Shaping a minibinder against a nucleoside diphosphate kinase regulator

The target is a nucleoside diphosphate kinase regulator from Sphingomonadales, possibly one domain of it: MPSATQKAATRKPVIHISESDYDRIADLALRMERNSPDLAQQVLSEIDRARVHPDAKLPGNVVRIGSEVEFLDESSDTRRRVRLVMPFKADIAAGRISVMTSVGAGLIGLSEGQEINWPCPDGRPRVLRILAVVQSPEDEAAA

The starting design is a 65-residue minibinder: SEEDMLMDLWVAAMYGTVEKLKEFEKEKFTPKQKKVLKEMIEAKEKGASLEELQKLFEKFMKAGQ

Predicted starting complex, target first:
């Protein structure tokens, strides 16, 4: 399978996702199918590889939609902090990145301490390491 | 729901046709949002990149806050 991009690296880490996140991403992909069927199928294929958990059972250190994530981009040796959101809530200037971007797709479902080789369009994989995950209050309450 | 409509709007803005995006002009948005929606339609008609369209969508969402 691979991802809104992910790929050889995603075959190694176990990706865990809540039922609600799975449903939201799948629903978005289905809405895309009429006009972008190849992209929609790529998204569906990626989330179908995930282990889906009831919302209450997903560990608190797993990246989910709404999580604030600090990560290390190994290729640039830089640290960043972002919040993972649905695309309609994205605001790069505010540090909110869409789950539909290459970076966002590579982060969802990972846990603190995990790494992933992230394929890029230029052919250079990046290594992302999760340093910290902070869940949003809504995710903690909505379980 | 509102989330459903926002998902449809985002998909229309990024990957849909100009005609599909124009259908959202009938929705009840704030006056600032309506202005940005017209900007998105115009940008899409001019062949704006996905990056430009996403920036306009972010502006649209801020206009509703």
């Amino acid at each position: 399978m691979p991802s809104a991009t992910q790929k050889a690296a995603t075959r190694k880490p176990v990706i865990h996702i809540s039922e609600s996140d799975y449903d939201r991403i799948a629903d978005l992909a289905l809405r895309m199918e009429r006009n972008s069927p190849d992209l929609a199928q790529q998204v569906l294929s990626e989330i179908d590889r995930a282990r889906v958990h009831p919302d209450a059972k997903l560990p608190g250190n797993v990246v989910r939609i709404g999580s604030e994530v600090e990560f290390l981009d190994e290729s640039s040796d830089t640290r960043r902090r972002v919040r993972l959101v649905m695309p309609f809530k994205a605001d790069i200037a505010a540090g909110r990145i869409s789950v539909m971007t290459s970076v966002g797709a590579g982060l969802i479902g990972l846990s603190e301490g995990q790494e992933i080789n992230w394929p890029c369009p230029d052919g250079r994989p990046r290594v992302l390491r999760i340093l910290a995950v902070v869940q949003s209050p809504e995710d903690e309450a909505a379980a | 729901s509102e989330e459903d409509m926002l998902m449809d709007l985002w998909v229309a803005a990024m990957y849909g046709t100009v005609e599909k995006l124009k259908e959202f002009e009938k929705e009840k948005f704030t006056p600032k949002q309506k202005k940005v929606l017209k900007e998105m339609i115009e940008a899409k008609e001019k062949g704006a990149s996905l990056e430009e369209l996403q920036k306009l969508f972010e502006k649209f969402m801020k206009a509703g806050q």

The site spans a target helix bearing Arg24, Asp27, Leu28, Arg31, Met32 and Asn35, and a second stretch from Met86 to Asp91 that includes Pro87 and Phe88. The binder meets it with its first and fourth helices. All structures and changes in binding here are computed, not measured. Each step edits the binder and is compared with the reference, the best design so far.

What happens with glutamine in place of Glu3, which rests on the target's Phe88, and isoleucine in place of Lys62, which forms a salt bridge with its Asp91? The design ranks lower. Gln3 only grazes Phe88, and Ile62 touches Asp91 but cannot pair with its charge. Either loss could be responsible.

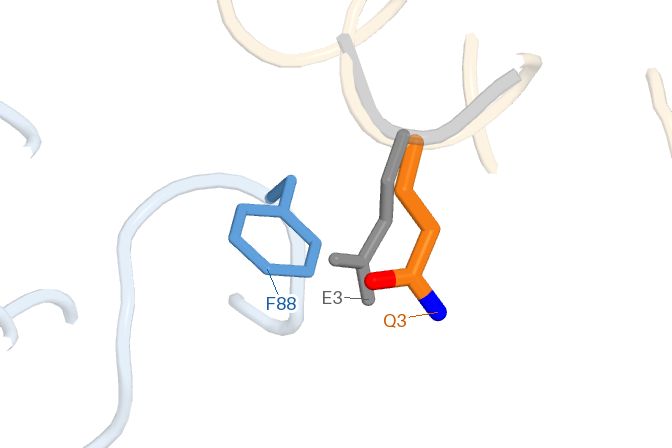
Glutamine in place of Glu3 near Phe88, with the old binder laid onto the new pose, the old side chain gray, the new one orange and target residues blue. These views use one predicted model apiece and draw its polar contacts as dashes; the discussion ignores those that don't recur across predictions.

How does serine fare in place of Glu58, which lies against the target's Ala90 and Asp91 and hydrogen-bonds to the backbone of Ile92? It ranks higher and becomes the reference. Ser58 hydrogen-bonds to the backbone of Ala90 and still touches Asp91, probably with less repulsion now that its neighbor faces no negative charge. Elsewhere, the binder's Glu3 gains a salt bridge with Arg24 and its Gln54 a hydrogen bond to the backbone of Pro87, while Trp10 leaves the target's Met100 and Lys62 sits less closely against Asp91.

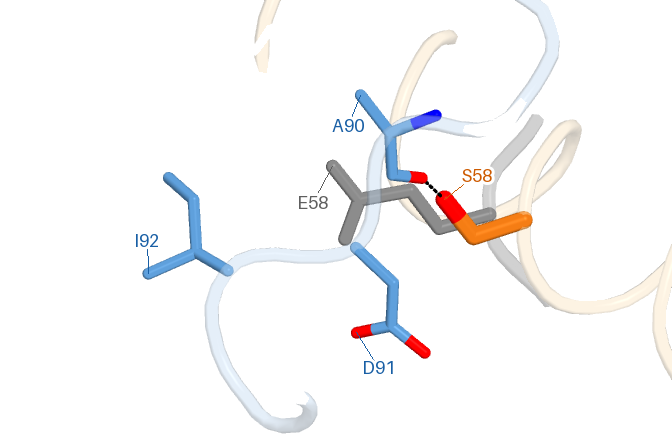
Serine in place of Glu58, with the target's Ala90, Asp91 and Ile92.

Now take glutamate in place of Asp4, which meets the target's Arg31 through a salt bridge and a backbone hydrogen bond, and arginine in place of Tyr15, which lies on its Met32 and Leu39. Where does this land? Lower than the reference. Glu4 touches Arg31 without either bond, Arg15 merely brushes Asn35, Ser36 and Leu39, and the binder's Gln54 loses its hydrogen bond. A charge may suit the greasy Met32 patch poorly, though neither edit is tested alone.

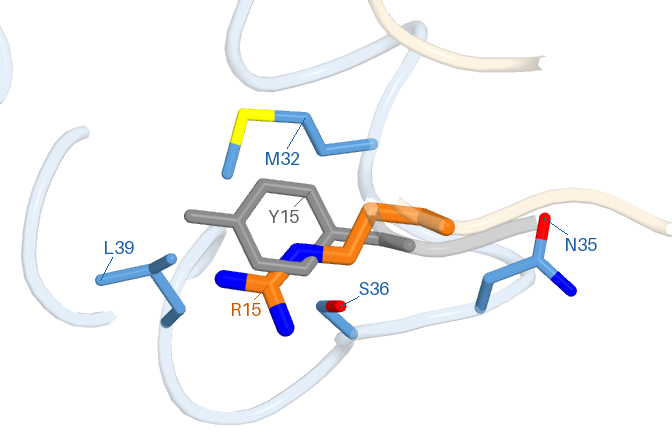
Arginine in place of Tyr15, with the target's Met32, Asn35, Ser36 and Leu39.

What about asparagine in place of Gln54, the residue hydrogen-bonded to the target's Pro87 backbone? The design ranks far lower. Asn54 makes no lasting contact. It offers the same amide on a chain one carbon shorter, so it probably cannot reach.

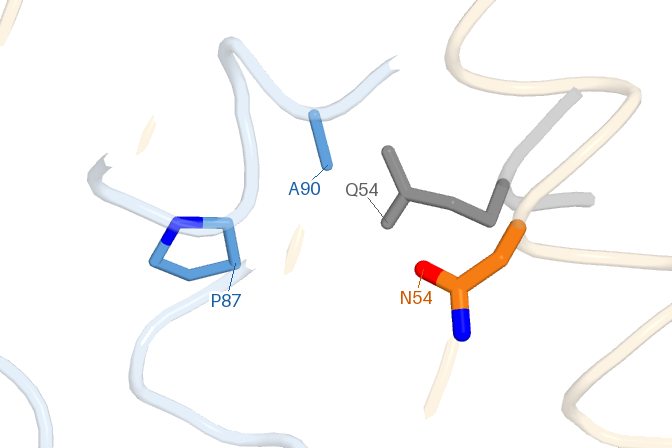
Asparagine in place of Gln54, with the target's Pro87 and Ala90.

Suppose glutamate goes in place of both Met7, which nestles among the target's Leu28, Arg31 and Phe88, and Ser58, which bonds to its Ala90 backbone. What follows? The pair ranks far lower, and the binder finds no dependable placement. One charge enters a largely hydrophobic spot and the other returns beside Asp91, so both are suspects.

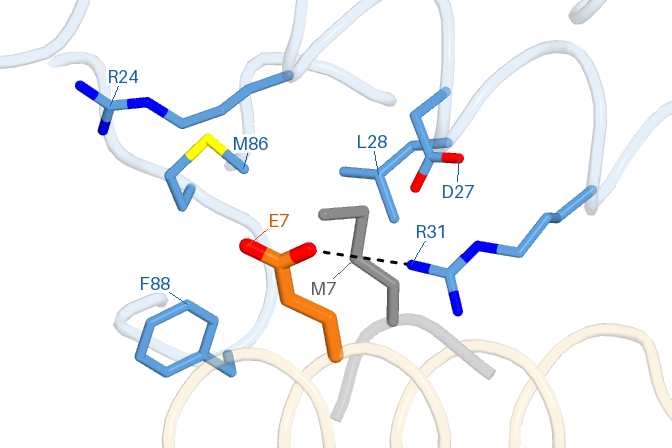
Glutamate in place of Met7, with target residues including Leu28, Arg31 and Phe88.

What comes of phenylalanine in place of Glu3, which pairs with the target's Arg24 and touches Phe88, and tryptophan in place of Asp4, which pairs with its Arg31? This ranks far lower, with the binder's position left uncertain. Bulky rings may crowd this edge while giving up its salt bridges, but their effects cannot be separated.

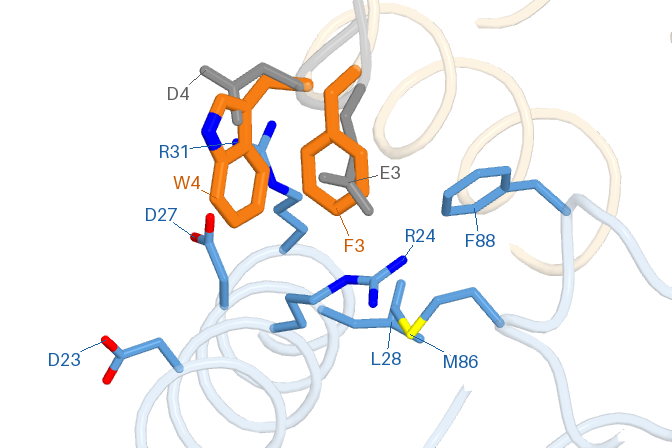
Phenylalanine in place of Glu3 and tryptophan in place of Asp4, laid onto the earlier pose near the target's Arg24, Asp27, Arg31 and Phe88.

The binder's Trp10 sits against the target's Leu28, Pro87 and Phe88. How does phenylalanine do in its place? Far lower is where it ranks, and no reliable complex emerges. The smaller ring probably leaves part of this hydrophobic surface uncovered.

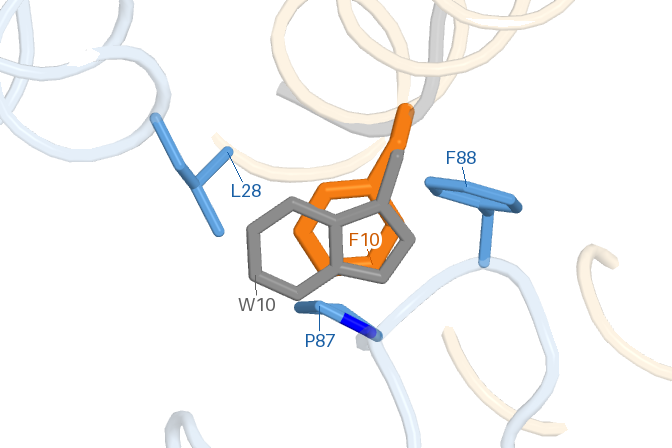
Phenylalanine in place of Trp10, with the target's Leu28, Pro87 and Phe88.

And tyrosine in place of Asp8, a salt-bridge partner of the target's Arg31, together with isoleucine in place of Gln54, which bonds to its Pro87 backbone? The design ranks far lower and has no settled pose. Neither new side chain can reproduce the old bond. The earlier asparagine result makes position 54 a plausible cause, leaving the role of position 8 open.

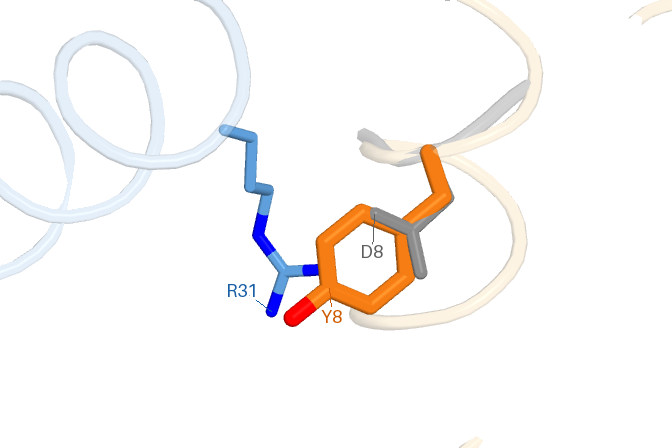
Tyrosine in place of Asp8, laid onto the earlier pose beside the target's Arg31.

What does glutamate in place of Met7 do alone, at the contact with the target's Leu28, Arg31 and Phe88? It ranks far lower, again without a trustworthy placement. This edit therefore suffices to sink the design, likely because burying a charge against leucine and phenylalanine is costly even with an arginine nearby.

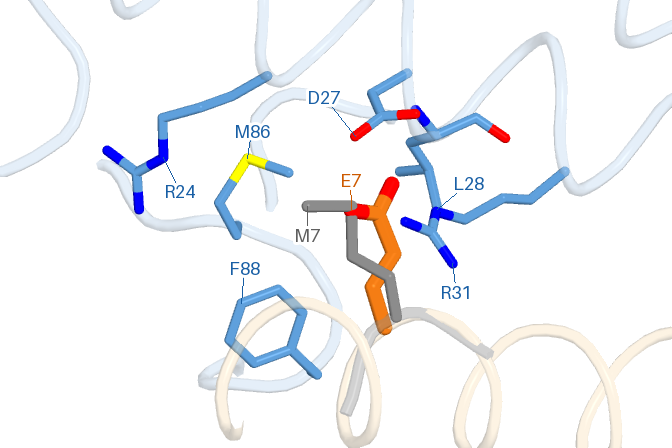
Glutamate in place of Met7, laid onto the earlier pose among target residues including Leu28, Arg31 and Phe88.

Consider methionine in place of Tyr15, which lies on the target's Met32 and Leu39, and glutamine in place of Lys20, which has no stable contact. Which way does this go? It ranks higher, and both edits pass into the reference. Met15 settles against Met32, Asn35 and Ser36, while Gln20 lightly touches Arg34 and Asn35. A flexible hydrophobic chain may fit better here, and removing a positive charge near Arg34 may also help.

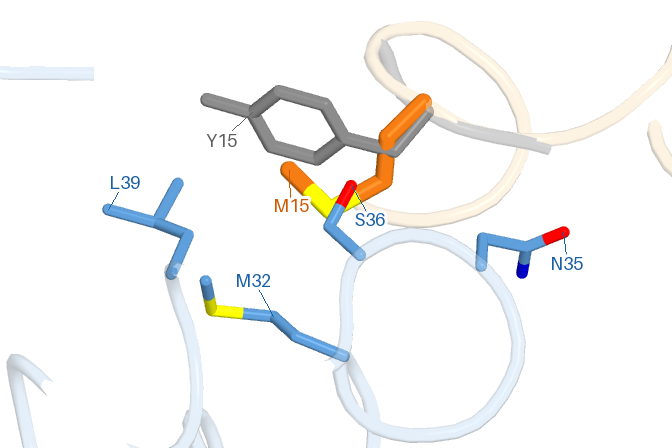
Methionine in place of Tyr15, with the target's Met32, Asn35, Ser36 and Leu39.

How about glutamate in place of Asp4, the partner of the target's Arg31, this time with methionine in place of Phe57, which touches its Phe88? The combination ranks higher and is the new reference. Glu4 keeps the salt bridge, though not the backbone hydrogen bond, and Met57 stays on Phe88. The binder's Met7 now also reaches Arg24 and Asp27. That suggests a snugger seat, but neither edit can claim it alone.

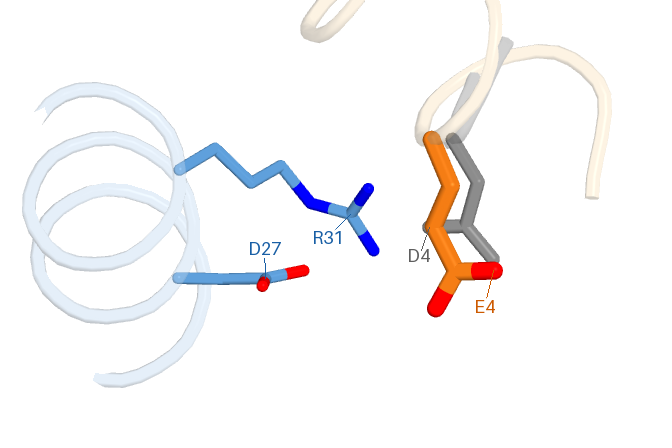
Glutamate in place of Asp4, with the target's Asp27 and Arg31.

Met7 now touches the target's Arg24, Asp27, Leu28, Arg31 and Phe88. What if tryptophan takes its place? The design ranks far lower, and its docking becomes uncertain. A rigid double ring is probably too bulky for a space that methionine can bend into.

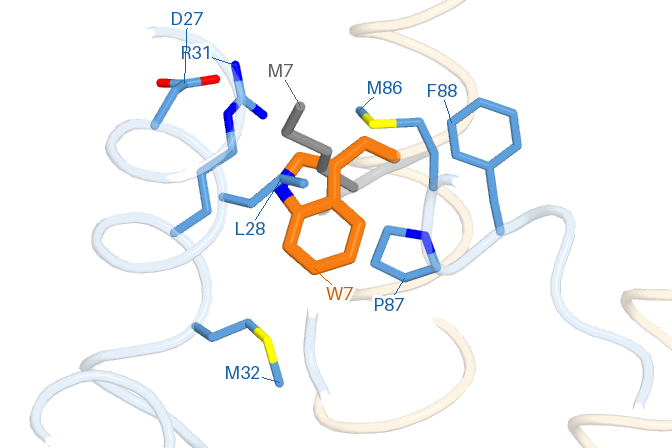
Tryptophan in place of Met7, with target residues including Asp27, Leu28, Arg31 and Phe88.

What is the effect of lysine in place of Glu4, which pairs with the target's Arg31 but lies near its negative Asp27? The ranking is about level, and the reference stands. Lys4 pairs with Asp27 and lies against the positive Arg31. Either charge seems to get an attraction and a repulsion.

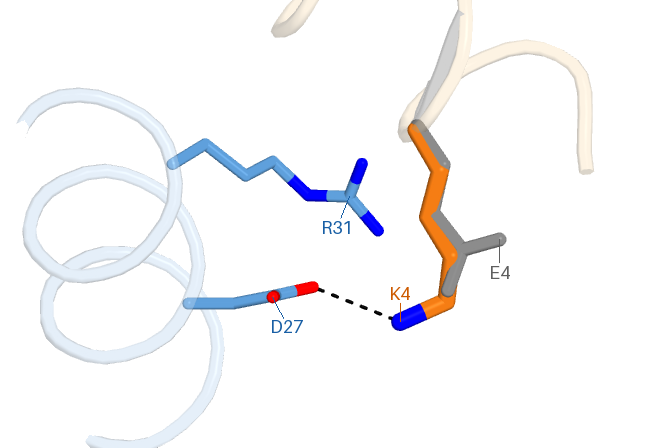
Lysine in place of Glu4, with the target's Asp27 and Arg31.

Where does the design stand with phenylalanine in place of Leu6, which touches the target's Phe88, and methionine in place of Lys62, which pairs with its Asp91? It ranks much the same, so neither edit is kept. Phe6 still meets Phe88, while Met62 has no persistent contact. The salt bridge may be dispensable, unless the two edits offset each other.

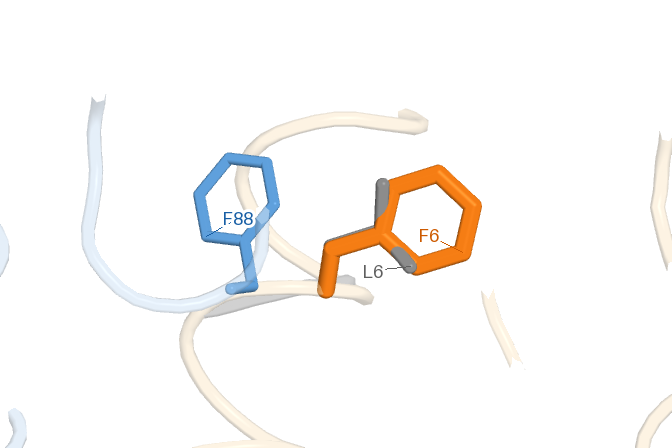
Phenylalanine in place of Leu6, beside the target's Phe88.

Thr17, in a binder loop, only skims the target's Asn35. What does leucine do in its place? It ranks far lower, with no convincing pose. So faint a contact does not explain this. Threonine may help start the binder's second helix, a job that leucine does poorly.

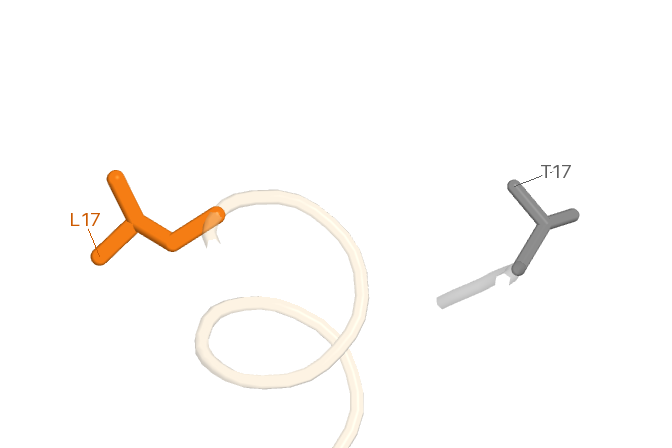
Leucine in place of Thr17, laid onto the earlier pose, with no target residue close enough to draw.

What of tyrosine in place of Met15, which touches the target's Met32 and Asn35, and phenylalanine in place of Met57, which touches its Phe88? Restoring these starting residues ranks lower. Tyr15 lies on Met32, Ser36 and Leu39, and Phe57 on Phe88, but the binder's Met7, Asp8 and Met61 lose close contact with Arg24, Arg31 and Phe88, respectively. One or both rings may keep the binder from seating as closely.

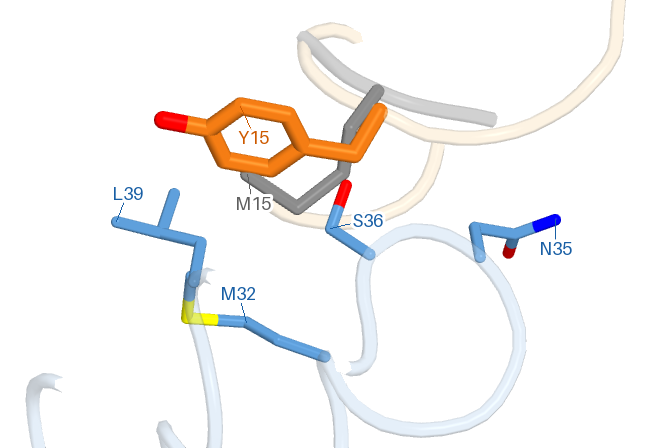
Tyrosine in place of Met15, with the target's Met32, Asn35, Ser36 and Leu39.

How does tyrosine fare in place of both Trp10, against the target's Leu28, Pro87 and Phe88, and Met15, against its Met32 and Asn35? The result ranks far lower. Tyr10 retains only Pro87, Tyr15 lies on Met32 and Leu39, and the binder's Met7 loses Arg24. Given the earlier phenylalanine result, the smaller ring at position 10 is the likelier main cause.

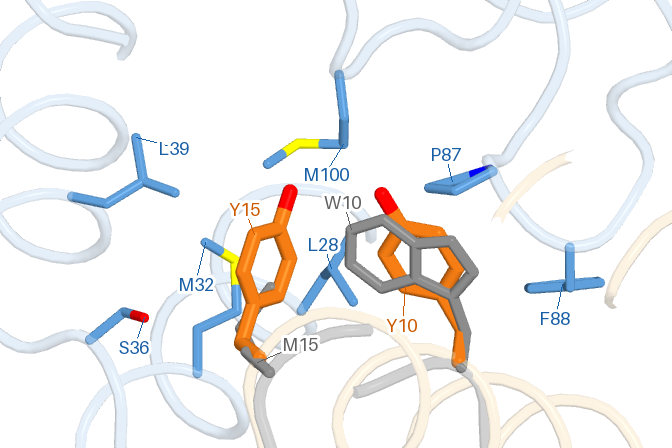
Tyrosine in place of both Trp10 and Met15, with target residues including Leu28, Met32, Leu39, Pro87 and Phe88.

And methionine in place of Leu6, on the target's Phe88? It ranks about even with the reference and is not kept. Met6 makes the same contact, suggesting that this position accepts various hydrophobic shapes.

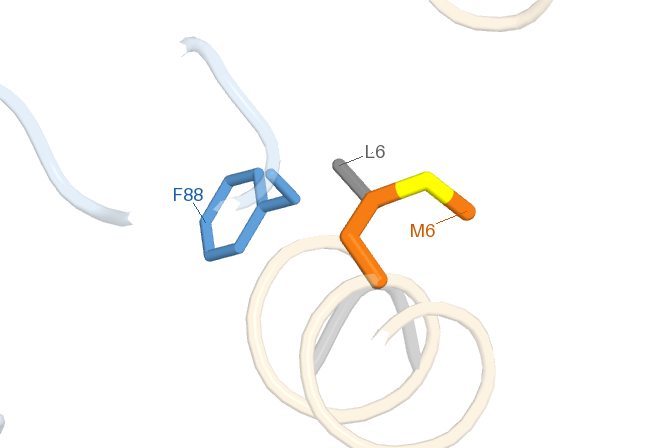
Methionine in place of Leu6, beside the target's Phe88.

The best design overall carries Glu4, Met15, Gln20, Met57 and Ser58. It ranks far higher than the start, with a confidently predicted interface in which Gln20 hydrogen-bonds to the target's Asn35.

Its sequence is: SEEEMLMDLWVAAMMGTVEQLKEFEKEKFTPKQKKVLKEMIEAKEKGASLEELQKLMSKFMKAGQ

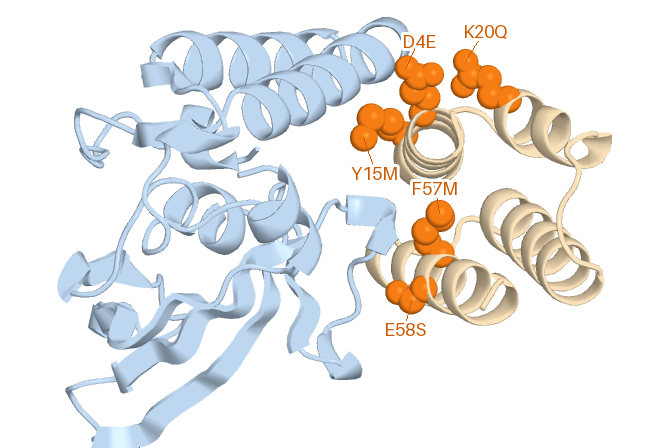
The whole final complex, with the target pale blue, the binder pale orange and the side chains that differ from the start as orange spheres.

The predictions favor a binder that covers the target's Leu28, Pro87 and Phe88 with tryptophan at position 10 and slender methionine at 7, with hydrophobic residues at 6, 57 and 61 also meeting Phe88. They favor glutamine at 54, long enough to reach the Pro87 backbone, and small, neutral serine at 58 beside Ala90 and Asp91. Methionines at 15 and 57 and glutamine at 20 are favored too, though only tested in combinations. The binder's Glu3 and Asp8 pair with the target's Arg24 and Arg31, and position 4 accepts glutamate or lysine. The predictions disfavor a negative charge or a bulky ring at 7, a smaller ring at 10, a shorter amide at 54, an acid at 58, paired aromatics at 3 and 4, and leucine in place of the loop's Thr17.